# Editing a minibinder against FMN-dependent NADH-azoreductase

The target was FMN-dependent NADH-azoreductase: MNVSVILGHPYENSFNAAIAKAAAEALEEHGHTVIFHDLYREGFSPVIPKEELVSDHTEDPLVIEHQQEIREADGVIIIHPNWWGQPPAILKGWVDRVLRENVAYTFPEGDNGGGLPIGRLKVKAALVFNTSNTPEKRENEVFGDPLERLWRDCIFDFCGVKVFNRRMFRVIADSSEEDRKQWIFQTKEMVREYFPK

The starting binder was: MEEITAEEFEELAKSSDSVKVRKEAMEKNGLDPKDFKLYLDEIPNVLVLYNGKTVYLIDADGNVETYEIDFSIETFFGRYLQ

In silico complex, binder last:
Amino acid sequence: MNVSVILGHPYENSFNAAIAKAAAEALEEHGHTVIFHDLYREGFSPVIPKEELVSDHTEDPLVIEHQQEIREADGVIIIHPNWWGQPPAILKGWVDRVLRENVAYTFPEGDNGGGLPIGRLKVKAALVFNTSNTPEKRENEVFGDPLERLWRDCIFDFCGVKVFNRRMFRVIADSSEEDRKQWIFQTKEMVREYFPK
Amino acid sequence: MEEITAEEFEELAKSSDSVKVRKEAMEKNGLDPKDFKLYLDEIPNVLVLYNGKTVYLIDADGNVETYEIDFSIETFFGRYLQ
Repeated sequence: MNVSVILGHPYENSFNAAIAKAAAEALEEHGHTVIFHDLYREGFSPVIPKEELVSDHTEDPLVIEHQQEIREADGVIIIHPNWWGQPPAILKGWVDRVLRENVAYTFPEGDNGGGLPIGRLKVKAALVFNTSNTPEKRENEVFGDPLERLWRDCIFDFCGVKVFNRRMFRVIADSSEEDRKQWIFQTKEMVREYFPK
Repeated sequence: MEEITAEEFEELAKSSDSVKVRKEAMEKNGLDPKDFKLYLDEIPNVLVLYNGKTVYLIDADGNVETYEIDFSIETFFGRYLQ
């Protein structure tokens, strides 16, 4: 399978980067092809220009590349920190510019967006890995776990991706090396489950 | 991240190629292990040096990044190395 791995953390030697590396390694061990993107290192431009509001096309070569790759991907894995109960701005910009209408989803002829969308992705399974310094009680009871709603419902289900799972590793600031090793192991196990040989 | 002593770091450099590379990078940059708190874990795989103001990050290939911070080293771990 062709699997896109999208990393949204500014530091290439972060725990997020280690999760992304572990996910890529688990995919390769199962014989899958990894398409790896480190959005910060690639300088992905997250800001939609006004020209993209009047056209389904973009002139940004990197955005074009991401759009083509996600259309052909059999799977996607996204790794990012929990910032404000949301992804980093650069990763949200990736959603905005890459998962566009007529790339990731469409509406039936004559529908202006009020009906049910039709998924256009070949993606069979999507995984999201998050890191967080937010305690579970605050995340669930104050924030309402917005990353779960965002990724499962607003993004992947909307685009027709029905096989989805998400894991948030918390609280990173208080974690031991043994905790982080166990979380890397859990990352690999989840990737192997959803992307078998 | 787990704090190690300068002595533990020097001993690890004798048996680990990646720690030896980091020691060589420190020597090139004039960084003496005795002047810092040192933190080294496998995950994330980065050596951290901290002197109360300045953080040095040294990866397994010997690349060095430097930051001045105005908050605790624990806050730095939770923000930058997350």

Every structure and outcome here came from computation, and none was measured experimentally.

## The loop facing target Phe15 and Glu177

Our first candidate combined D41S and P44M. Binder Asp41 formed a salt bridge with target Arg180 but sat against the negatively charged Glu177, while binder Pro44 rested on target Ser14 and Arg180. The pair scored above the start and became the incumbent, the design to beat. Ser41 and the backbone of binder Ile43 now hydrogen-bonded to target Glu177, and Met44 additionally reached target Phe15. Reduced repulsion, added hydrophobic contact, or both may have helped.

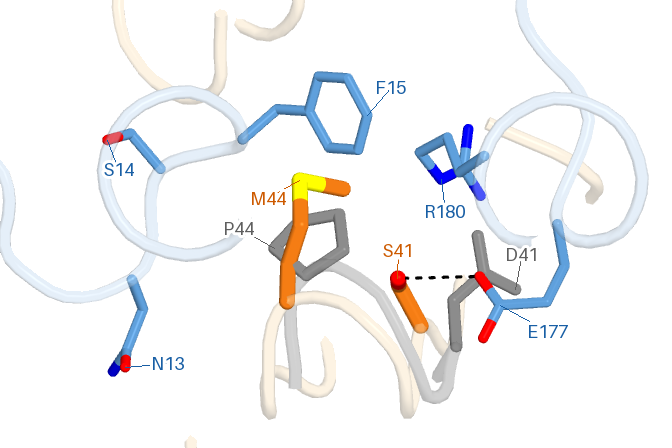
D41S and P44M near target Phe15, Glu177 and Arg180, with old side chains gray, new ones orange and target residues blue. Here and below, any dashes link polar atoms that lie close in one sampled model; the discussion ignores those that don't recur across predictions.

Next, M44E replaced the methionine lying against target Ser14, Phe15 and Arg180. It underperformed the incumbent in silico. Glu44 gained a salt bridge to target Arg180 but brought negative charge back near Glu177, probably a poor trade, especially beside an aromatic ring.

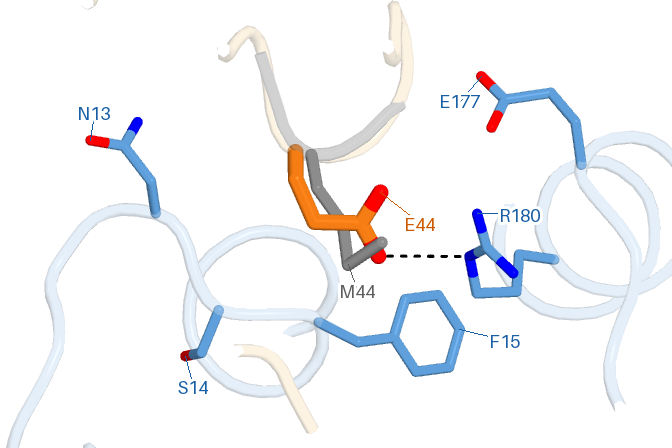
M44E beside target Phe15, Glu177 and Arg180.

M44F changed that same methionine, together with E74D at a glutamate that only grazed target Ala173. This candidate scored far below the incumbent. Phe44 kept methionine's partners and Asp74 made no stable contact, while binder Leu57 left target Tyr11. A rigid ring may have shifted the fit, though neither edit was tested alone.

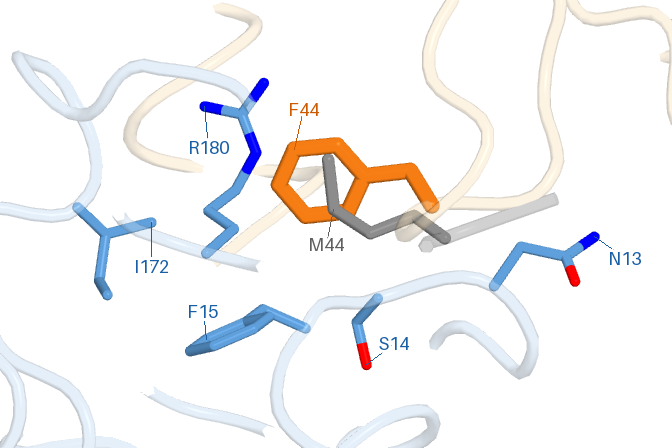
M44F beside target Ser14, Phe15 and Arg180.

One position earlier, I43H replaced an isoleucine nestled among target Phe15, Glu177, Arg180, Lys181 and Ile184. The edit was expected to reduce affinity sharply. The binder could not be placed reliably, so we can only infer that a polar ring suited this niche less than an aliphatic side chain did.

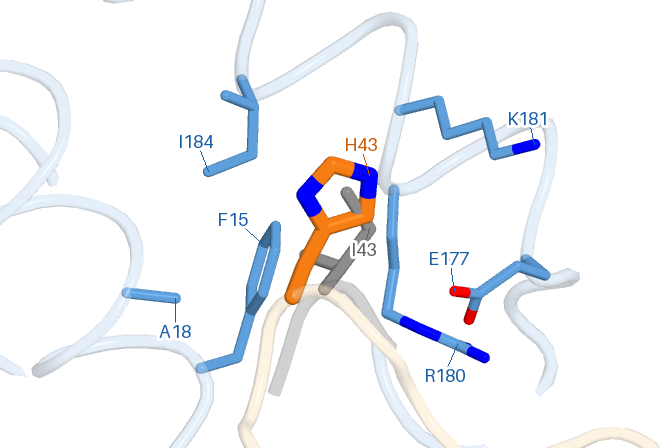
I43H among target Phe15, Lys181 and Ile184.

M44V returned us to the methionine spanning target Ser14, Phe15 and Arg180. By the score, valine was inferior. It held the first two partners but missed Arg180, suggesting that methionine's flexible, uncharged reach was useful. Met44 stayed.

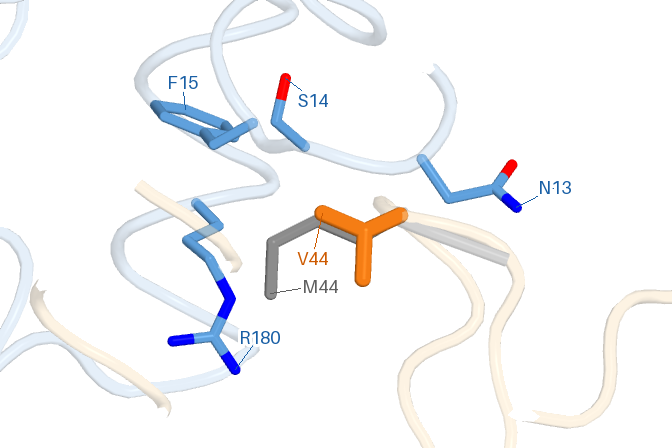
M44V near target Ser14, Phe15 and Arg180.

Then came S41Q and D59Y. Binder Ser41 hydrogen-bonded to target Glu177, and Asp59 brushed target Asn13. The candidate underperformed badly in silico. With no dependable bound arrangement to inspect, crowding by either larger side chain remained only a guess.

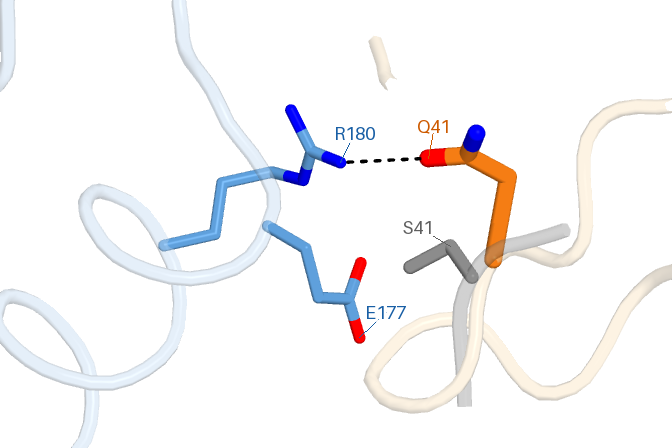
S41Q near target Glu177 and Arg180.

## The binder's tail and the surfaces around target Tyr11 and Arg180

Q82A trimmed the binder's terminal glutamine, which lay against target Pro81, Thr131 and Ile172 and hydrogen-bonded to His9, Phe15, Asn16, Thr131 and Ser132. It scored about level with the incumbent and was not adopted. Ala82 still bonded to target Asn16 and Thr131 through its backbone, which suggests the main chain did much of the work here.

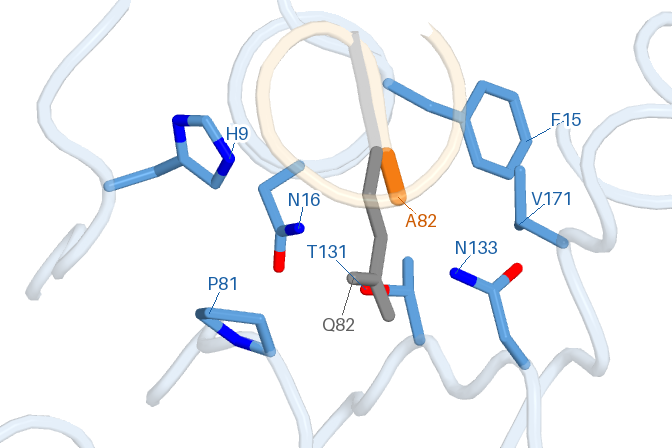
Q82A among target His9, Asn16, Pro81 and Thr131.

On the binder's sheet, L57Y and E65Q changed a leucine touching target Tyr11 and a glutamate near the like-charged target Glu12. The result was far inferior by the score. Yet the repulsion disappeared, Tyr57 hydrogen-bonded to target Asn13, and Gln65 to target Tyr11. Binder Gln82 lost its bond to target Thr131, but the contacts did not readily explain so large a drop.

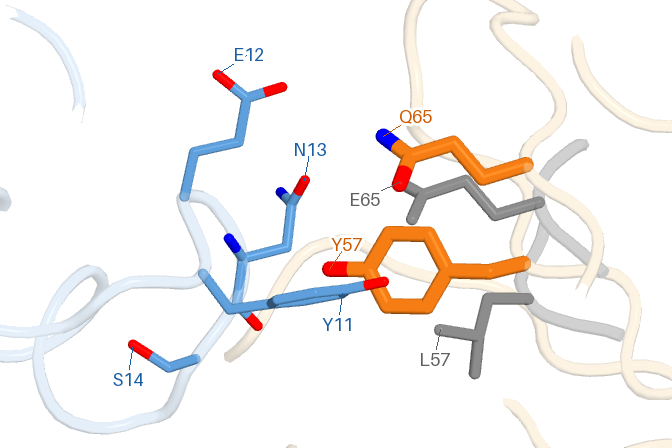
L57Y and E65Q beside target Tyr11, Glu12 and Asn13.

Another candidate paired S41D, at the serine bonded to target Glu177, with D59T, at the aspartate skimming target Asn13. It scored below the incumbent. Asp41 regained its salt bridge to target Arg180, but the backbones of binder Glu42 and Ile43 let go of target Glu177. Thr59 stayed peripheral, making the restored acid the likelier, though unproven, cause.

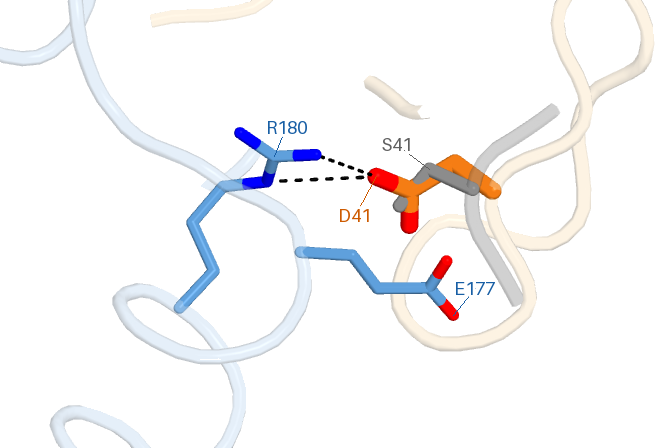
S41D beside target Glu177 and Arg180.

What about N45D with Y80F? Binder Asn45 had only a glancing contact with target Asn13, and Tyr80 leaned on target Tyr11. Together the edits outperformed the incumbent in silico, and both were carried forward. The contacts stayed the same and offered no explanation. Phenylalanine preserved the aromatic packing, so the hydroxyl seemed dispensable, but either edit could have supplied the gain.

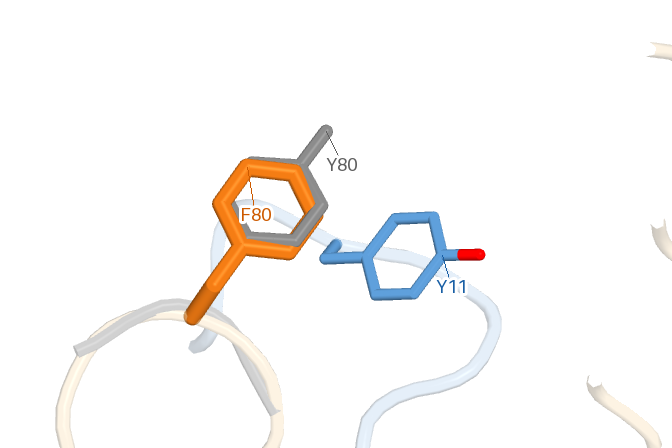
Y80F next to target Tyr11.

F80T and Q82M then replaced that ring on target Tyr11 and the glutamine bonded around target Asn16 and Thr131. This combination was expected to reduce affinity. Thr80 still touched Tyr11, while Met82 lay on target Ile172 and Ala173 without the former hydrogen bonds. Binder Gly78 also lost its bond to target Asn133. The tail may have slipped from its backbone anchors, although the missing ring could also have mattered.

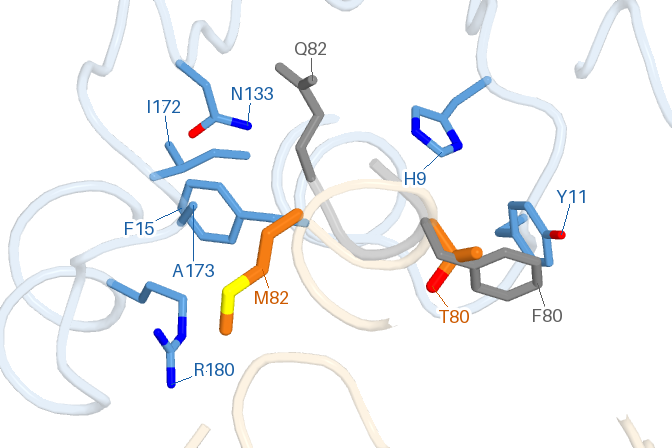
F80T and Q82M near target Tyr11, Ile172 and Ala173.

V46F came with L81F. Binder Val46 scarcely reached target Tyr11 and Asn13, whereas Leu81 pressed on Tyr11 and shared a backbone hydrogen bond with target Phe15. The pair scored far below the incumbent. Phe81 retained leucine's contacts, Phe46 found no lasting partner, and binder Met44 lost a backbone bond to target Asn13. Extra bulk at either position may have displaced its neighbours.

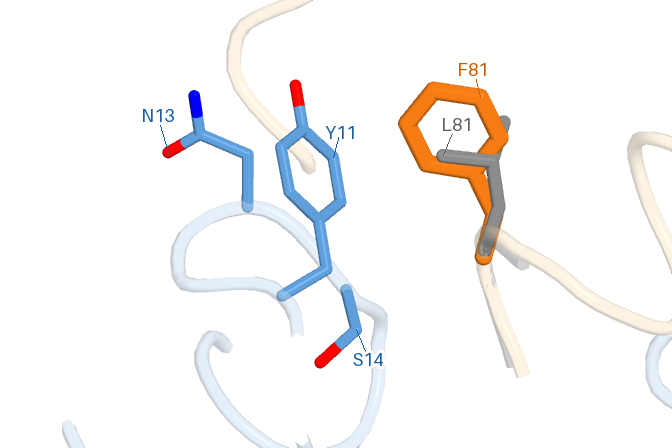
L81F beside target Tyr11, Asn13 and Ser14.

## The binder's chain ends and the patch around target Arg180

At the other end of the binder, M1F changed a methionine whose backbone paired with that of target Ser175. This single edit was superior by the score and joined the incumbent. Phe1 kept the bond and settled against target Arg180, which binder Ile43 stopped touching. Aromatic rings often sit favorably against arginine, a plausible source of the gain.

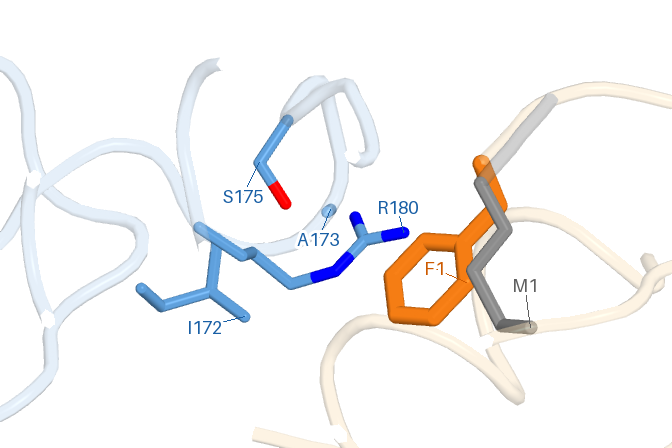
M1F near target Ser175 and Arg180.

F1M and Y39F followed, changing the ring on target Arg180 and a binder tyrosine with no persistent target contact. The candidate underperformed in silico. Met1 only brushed target Ala173, Ser175 and Arg180. That agreed with a benefit from Phe1, though Y39F might have contributed.

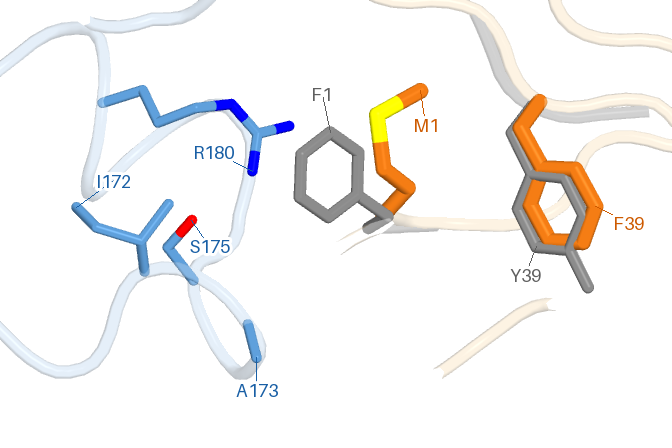
F1M and Y39F with target Ala173, Ser175 and Arg180.

I43V and D59N altered the isoleucine among target Phe15, Glu177, Lys181 and Ile184, and the aspartate at the edge of target Asn13. The score was essentially unchanged, so the incumbent stayed. Val43 kept those partners and added target Arg180, while Asn59 remained marginal. Apparently the niche could accommodate a smaller branched hydrophobic residue.

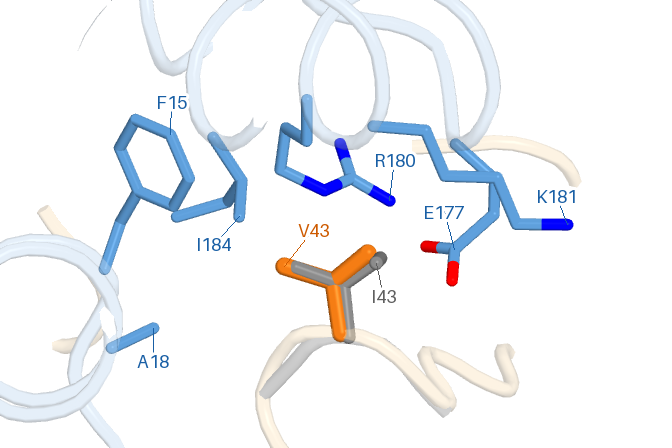
I43V among target Phe15, Arg180, Lys181 and Ile184.

R79H was tried with L81F. Binder Arg79 grazed target His9, and Leu81 met target Tyr11 and the backbone of Phe15. These edits were expected to reduce affinity greatly. His79 had no steady partner, and Phe81 kept leucine's contacts, but binder Phe1 lost target Ser175 and Arg180. Both candidates containing L81F fell steeply, casting suspicion on that ring without isolating it.

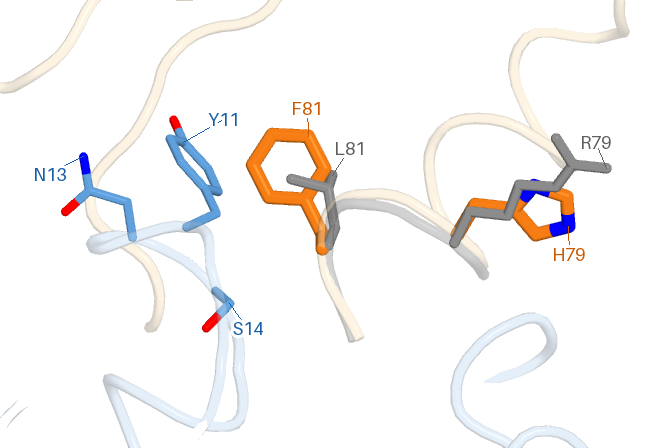
R79H and L81F with target Tyr11, Asn13 and Ser14.

## The whole interface

The best design carried M1F, D41S, P44M, N45D and Y80F, and scored far above the start with a confidently predicted interface.

Its sequence was: FEEITAEEFEELAKSSDSVKVRKEAMEKNGLDPKDFKLYLSEIMDVLVLYNGKTVYLIDADGNVETYEIDFSIETFFGRFLQ

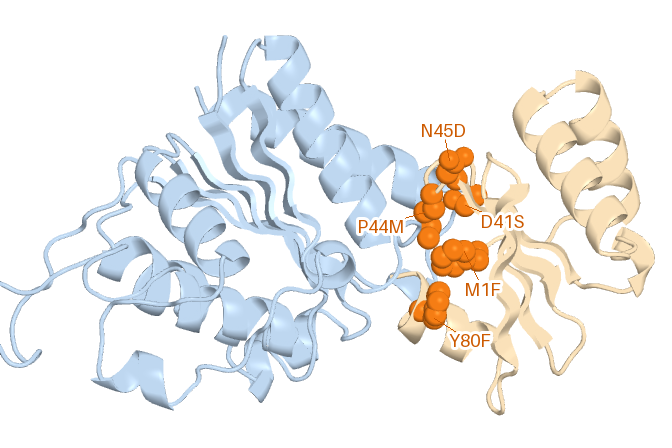
The final complex, with the target pale blue, the binder pale orange and side chains that differ from the start as orange spheres.

So what did this target want? Around target Phe15, Glu177 and Arg180, the predictions favored an aromatic ring at binder position 1, a small neutral hydrogen-bonding residue at 41, a branched aliphatic residue at 43, and flexible methionine at 44. Against target Tyr11, the favored design had leucines at 57 and 81 and phenylalanine at 80, which arrived together with Asp45. Position 82 appeared to need its backbone bonds more than its side chain.

The predictions argued against acids at 41 or 44 near target Glu177, histidine at 43 and valine at 44. More tentatively, because those edits came in pairs, they also disfavored bulkier residues at 41, 44, 57 and 81.